The target is an Ig-like domain-containing protein from an Erysipelothrix species.

Target sequence: MRYPNPTVTVDKVENPTKIEATPAIAESSLKWVIKSGTTDIKSGTGSIITEDLKGLADGSYTVVFTERSPRGFNQRCSERFYSESTD

Starting minibinder: SIKQVGGLRLELDADDGTYLMIELSIDKLSDDVYRASAFMFFRRGGKENSAKETATVSKSEIKETLENFIPRLLKKLGAEDIYEFTQNVPIQ

Folding the sequences together gives this model.
């Protein structure tokens, strides 16, 4: 029996406008967190992040999507991105 | 001089405390010369270990190289029983 892993993509590494994840299990939902270092900055649900990418302070971030398996696993995927404003 | 041009981190965190982490990276060294790397960390039953595979390859070889690293690392760490979890990892 195979148990696929969720995946994540960013549309661009610098100032992304869309981050999208694909759950491993079609019927499950995803939760996400945007982190700066070890600090959680924003969080939400769903597989797509757009509006919550706005207003981030300049710096490096990691987005982490978590999928809860009915078999007692949390499966996570993550990617790095950067926010850089002209303000 | 070395520029990381790709990366992916995947984790499995089971309720019993079993943990597997895979970090894949691709560094461009020069035109059509890349370093593909995979790092794996495995913890179960209070024991933990890690291993790494790396190779210098052409651009067209990156995907196959990384896919071959994963089963080798699982075997080194004694984590083959959760191998199916990791076989669906898209590379690139």
């Amino acid at each position: 029996m195979r148990y696929p892993n969720p995946t994540v993509t960013v549309d661009k590494v610098e100032n992304p406008t869309k981050i999208e994840a694909t759950p491993a299990i079609a019927e499950s939902s995803l939760k996400w967190v945007i982190k700066s270092g070890t600090t959680d900055i924003k969080s939400g649900t769903g597989s797509i992040i757009t509006e919550d990418l706005k207003g981030l302070a300049d710096g490096s971030y990691t987005v982490v999507f978590t999928e809860r398996s009915p078999r007692g696993f949390n499966q996570r995927c993550s990617e790095r991105f950067y926010s850089e404003s002209t303000d | 001089s070395i520029k990381q041009v790709g990366g992916l981190r995947l984790e499995l965190d089971a309720d019993d405390g079993t943990y597997l982490m895979i970090e894949l990276s691709i560094d461009k060294l020069s035109d059509d010369v890349y370093r593909a790397s995979a790092f794996m960390f495995f913890r179960r039953g209070g024991k933990e270990n890690s291993a790494k595979e790396t190779a210098t390859v052409s651009k067209s070889e990156i995907k196959e190289t990384l896919e071959n690293f994963i089963p080798r690392l699982l075997k080194k760490l004694g984590a083959e029983d959760i191998y199916e979890f990791t076989q669906n990892v898209p590379i690139q």

Every structure and every change in binding we discuss comes from computation, not from measurement.

## Mutant 1: D13I

We begin in the binder's first strand with D13I, which comes out behind the starting design in the prediction. D13 pairs its backbone with target N74 and forms a salt bridge with target R76. Isoleucine has no charge to offer that arginine, which may be why the mutant cannot be placed reliably on the target.

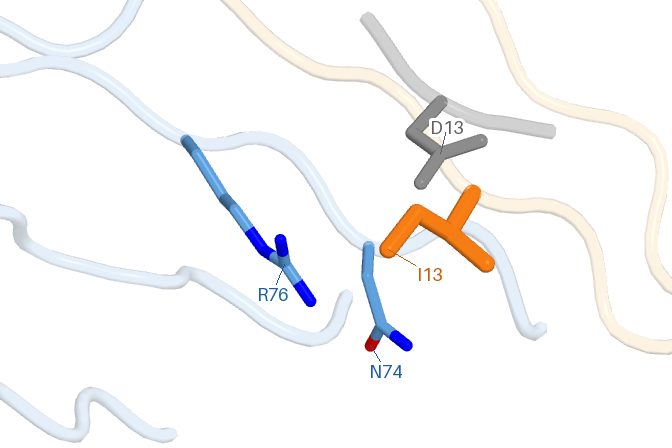
D13I beside target N74 and R76, with the old side chain gray, the new one orange and the target's residues blue. Only one of the repeated predictions is pictured each time, with dashes for its possible hydrogen bonds; only those that persist from model to model count as bonds in the text.

## Mutant 2: E23T

In the second strand, E23T gives a predicted loss. The glutamate makes a salt bridge to target R80, which a short, neutral threonine cannot reproduce, and no convincing complex emerges.

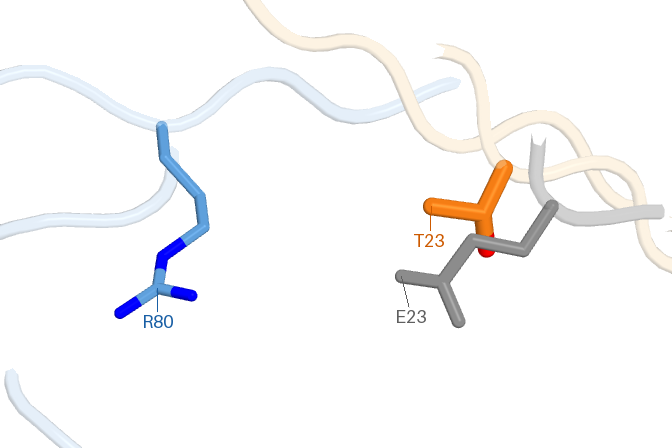
E23T with target R80.

## Mutant 3: E11R

Back in the first strand, E11R is expected to reduce affinity. E11 engages target R76 through backbone hydrogen bonding, packing and a salt bridge. Reversing the charge probably turns attraction into repulsion, and the binder's placement becomes uncertain.

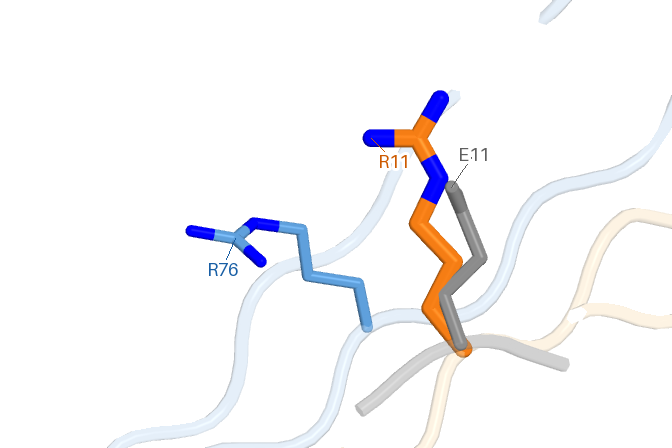
E11R next to target R76.

## Mutant 4: D15S

With the loop replacement D15S, the modelled interface deteriorates. D15 forms a salt bridge with target R68 and rests against target G72, their backbones hydrogen bonded. Serine is polar but uncharged, and the lack of a clear binding mode suggests that polarity alone is insufficient.

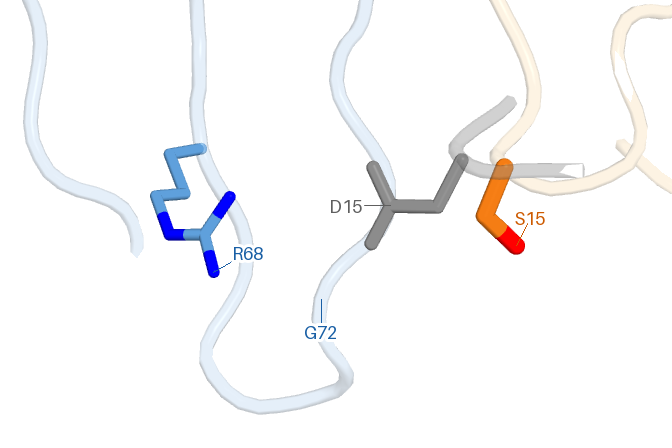
D15S with target R68 and G72.

## Mutant 5: D13E

What if we keep a charge and lengthen the side chain? D13E is inferior by the score. Aspartate reaches target R76 while its backbone pairs with target N74, but glutamate yields no dependable arrangement. Reach may therefore matter as well as charge.

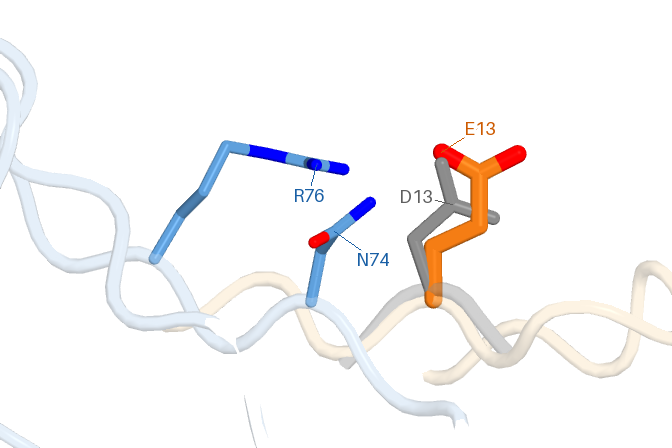
D13E laid onto the earlier design's pose, with target N74 and R76.

## Mutant 6: A14V

One step along the strand, A14V falls behind in the prediction. The alanine's methyl group lies against target F73. A branched valine might crowd that spot, although the mutant's position is too uncertain for us to confirm it.

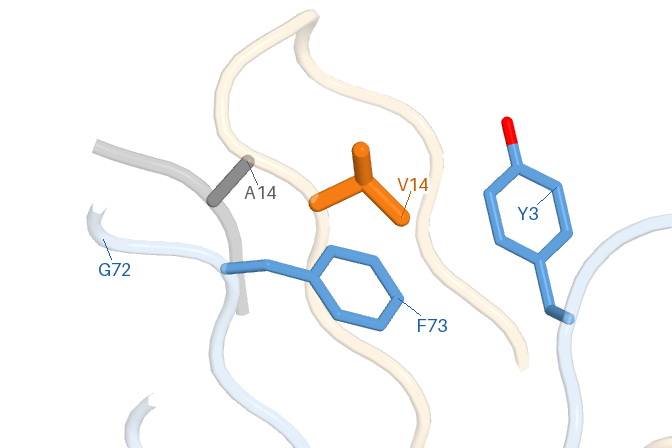
A14V among target Y3, G72 and F73.

## Mutant 7: L12F

L12F, also in the first strand, brings a predicted gain. Leucine touches target F73, whereas phenylalanine reaches target Y3 and Q75 as well, so the broader ring seems to suit this partly aromatic patch. The binder also shifts: its I82 and E84 gain backbone hydrogen bonds with target Y3, and its Y83 settles against target N5. We carry L12F forward.

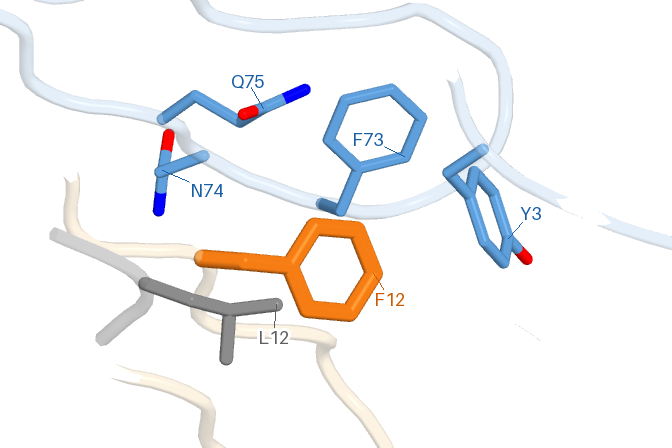
L12F with target Y3, F73, N74 and Q75.

## Mutant 8: F85L

In the second helix, F85L is far inferior by the score to the best design so far. F85 leans on target N5, and with leucine there the complex is no longer well defined. A flat ring may supply packing that leucine cannot, either against the target or within the binder.

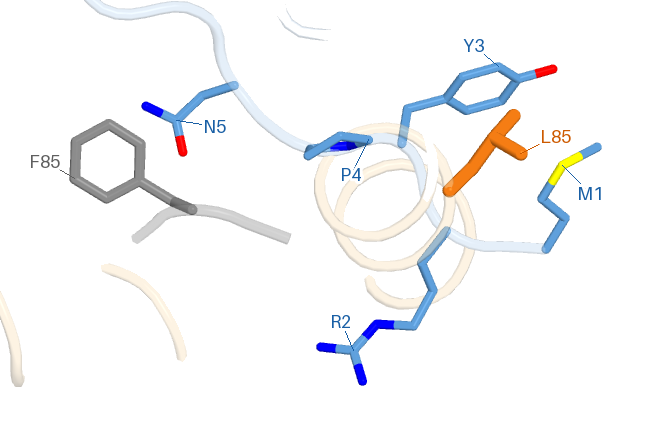
F85L superimposed on the earlier design's pose, with target M1, R2, Y3, P4 and N5.

## Mutant 9: F12N

F12N is expected to reduce affinity sharply. We trade the ring that touches target Y3, F73 and Q75 for a small polar amide, and no trustworthy placement remains. Lost hydrophobic packing is the likely cause.

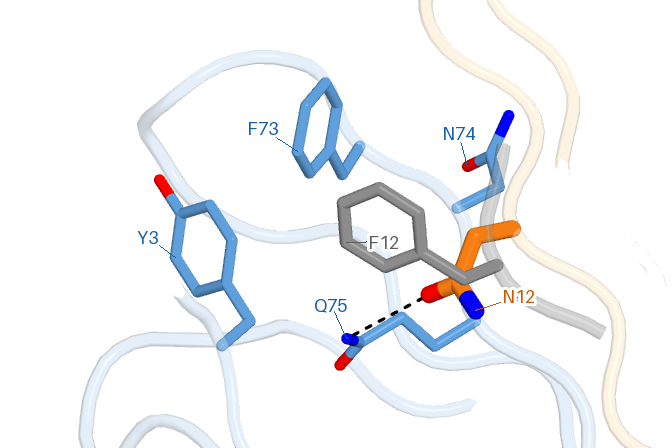
F12N beside target Y3, F73, N74 and Q75.

## Mutant 10: D15K

Returning to the loop, we find a large predicted loss for D15K. Aspartate sits against target G72 and pairs with the positive charge of target R68. Lysine would presumably repel that arginine, and its binding mode is unresolved. Together with serine, it points to a need for negative charge here.

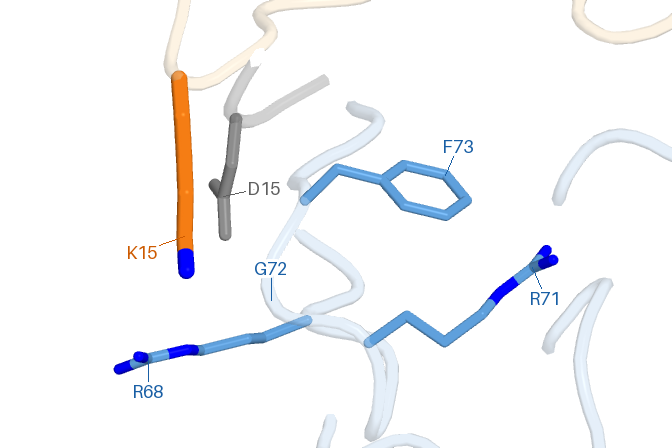
D15K with target R68, R71, G72 and F73.

## Mutant 11: D13Y

With D13Y, the modelled interface deteriorates markedly. In the best design so far, D13 shows only its backbone pairing with target N74, so a broken salt bridge cannot simply be blamed. The bulky tyrosine may disturb that pairing, but we have no reliable complex in which to check.

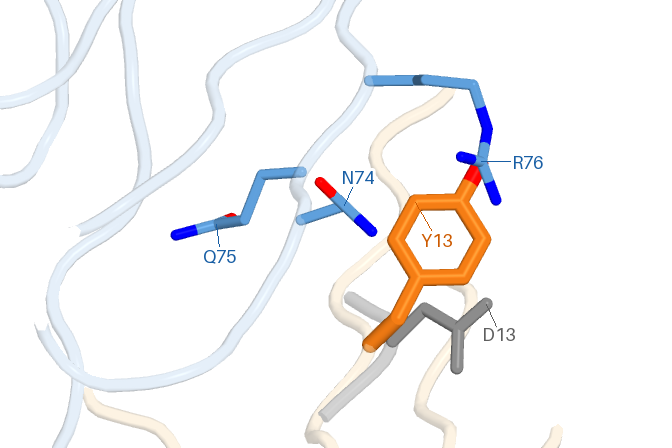
D13Y laid onto the earlier design's pose, with target N74, Q75 and R76.

## Mutant 12: F12D

F12D comes out far behind in the prediction. The ring lying against target Y3, F73 and Q75 gives way to a carboxylate, which is costly to bury, and the binder finds no clear position. As with asparagine, a small polar side chain appears ill suited to this patch.

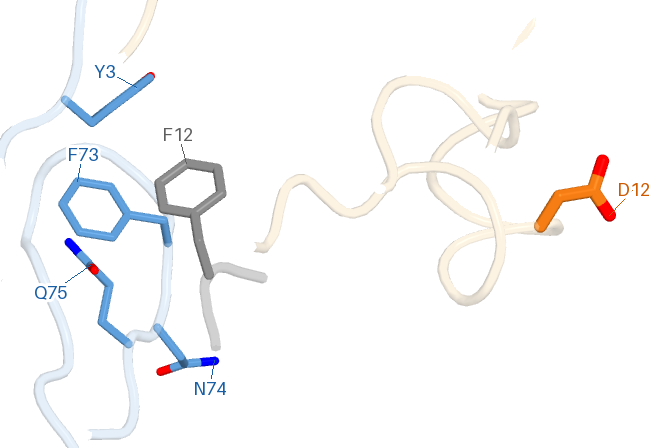
F12D overlaid on the earlier design's pose, with target Y3, F73, N74 and Q75.

## Mutant 13: G7W

Early in the first strand, G7W is expected to enhance affinity greatly. Glycine only grazes target E79, while tryptophan spreads across target T62, S78, E79 and R80. Covering this surface with a large ring apparently outweighs the contacts that disappear: binder F12 leaves target Q75, and binder E84 loses a backbone hydrogen bond with target N5. We keep G7W alongside L12F.

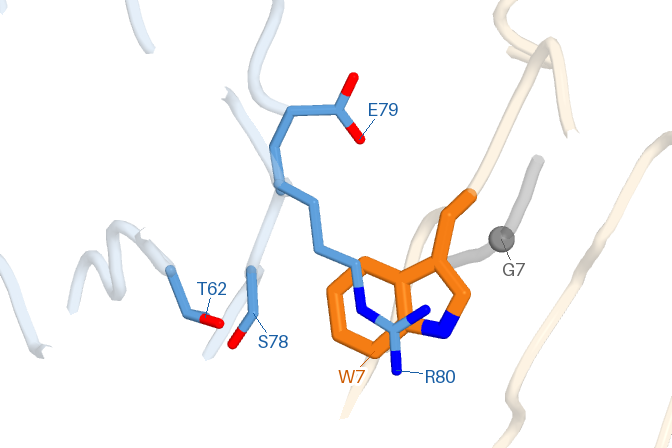
G7W with target T62, S78, E79 and R80.

## Mutant 14: E11L

E11L produces a large predicted loss. Leucine preserves both the backbone pairing and the packing with target R76, but gives up the salt bridge. That makes charge the likeliest explanation, though binder E80 also loses a backbone hydrogen bond to target R2.

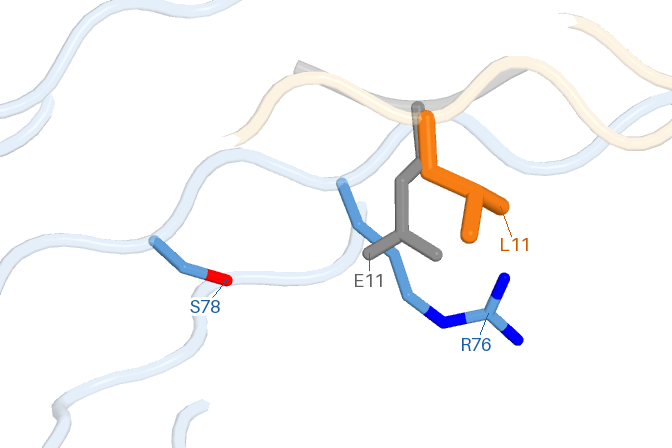
E11L near target R76 and S78.

## Mutant 15: R9K

R9K leaves predicted affinity about the same. Either residue pairs with target S78 through the backbone, which plausibly makes this strand position tolerant of a similar side chain. The bond from binder E80 to target R2 disappears here too, suggesting that it contributes little. We stay with arginine.

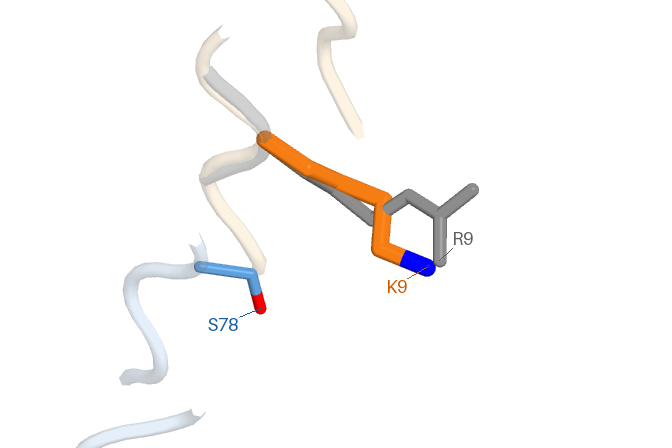
R9K beside target S78.

## Mutant 16: I82L

With I82L, in the second helix, the modelled interface improves. Neither residue holds a lasting contact with the target, so the effect is probably indirect, perhaps through the way the helix sits. Binder E23 regains its salt bridge with target R80, while binder F85 and Q87 come against target F73 and P4, respectively. In exchange, binder E80 and E84 lose contacts with target R2, and binder Y83 with target N5. The best design so far becomes G7W+L12F+I82L.

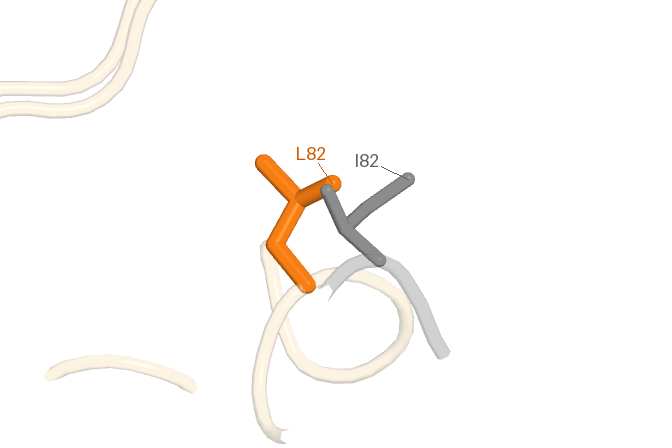
I82L, with no target residue close enough to draw.

## Mutant 17: V33T

In the third strand, V33T comes out about level in the prediction. Threonine resembles valine in shape, and neither touches the target consistently, so the added hydroxyl seems to matter little. We retain valine.

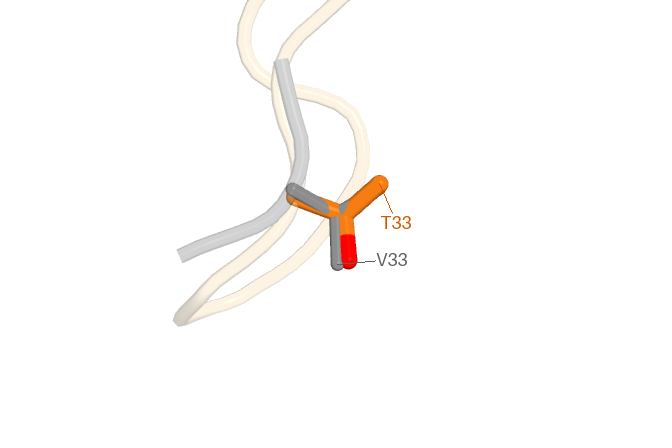
V33T, with no target residue near enough to show.

## Mutant 18: E11D

E11D is inferior by the score. Aspartate keeps the backbone pairing, packing and salt bridge with target R76, so the contacts do not explain the loss. The shorter side chain may simply meet the arginine with poorer geometry.

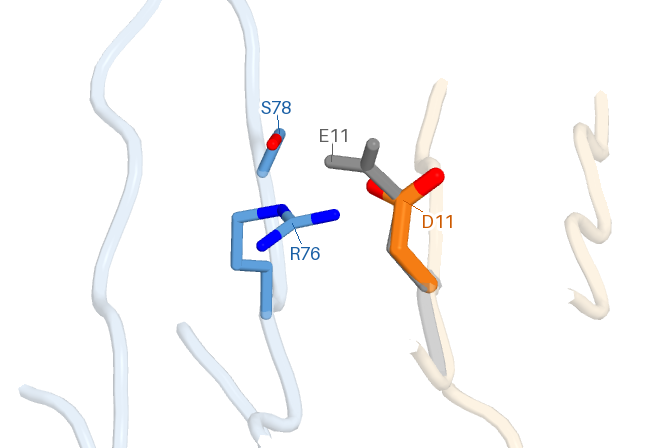
E11D with target R76 and S78.

## Mutant 19: D13V

For D13V, the predicted loss is large. Valine maintains the backbone pairing with target N74 but cannot form the salt bridge to target R76. Elsewhere, binder F85 gains contact with target Y3, but binder Q87 lets go of target P4 and N5, and binder N88 of target T7. Both the missing charge and these lost loop contacts may contribute.

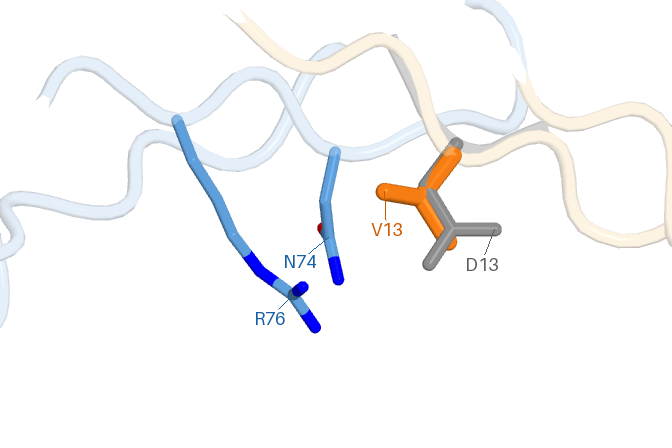
D13V beside target N74 and R76.

## What this target wants

The best design overall is G7W+L12F+I82L, which comes out far ahead of the start in the prediction and has a confidently modelled interface.

Final sequence: SIKQVGWLRLEFDADDGTYLMIELSIDKLSDDVYRASAFMFFRRGGKENSAKETATVSKSEIKETLENFIPRLLKKLGAEDLYEFTQNVPIQ

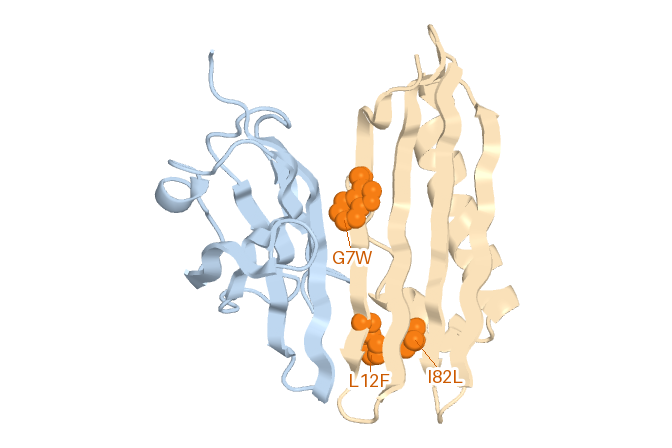
The final complex, with the target pale blue, the binder pale orange and the side chains changed by G7W+L12F+I82L as orange spheres.

The predictions favor a binder strand that runs alongside the target's own, with binder R9, E11, D13 and D15 pairing through their backbones with target S78, R76, N74 and G72. They also favor acidic side chains facing the target's arginines: binder E11 and D13 at R76, D15 at R68, and E23 at R80. Length appears to count, with glutamate preferred at position 11 and aspartate at 13.

Around those charges, the predictions favor aromatic packing, with binder W7 across target T62 and S78 to R80, and binder F12 and F85 against target F73. Leucine is preferred at binder position 82, apparently for indirect reasons, and the loop holding binder Q87, N88 and P90 extends the interface to target P4, N5 and T7.

What they disfavor in the binder is neutralizing or reversing those acidic residues, putting a small polar side chain at position 12, enlarging A14 to valine, or trading the ring of F85 for leucine.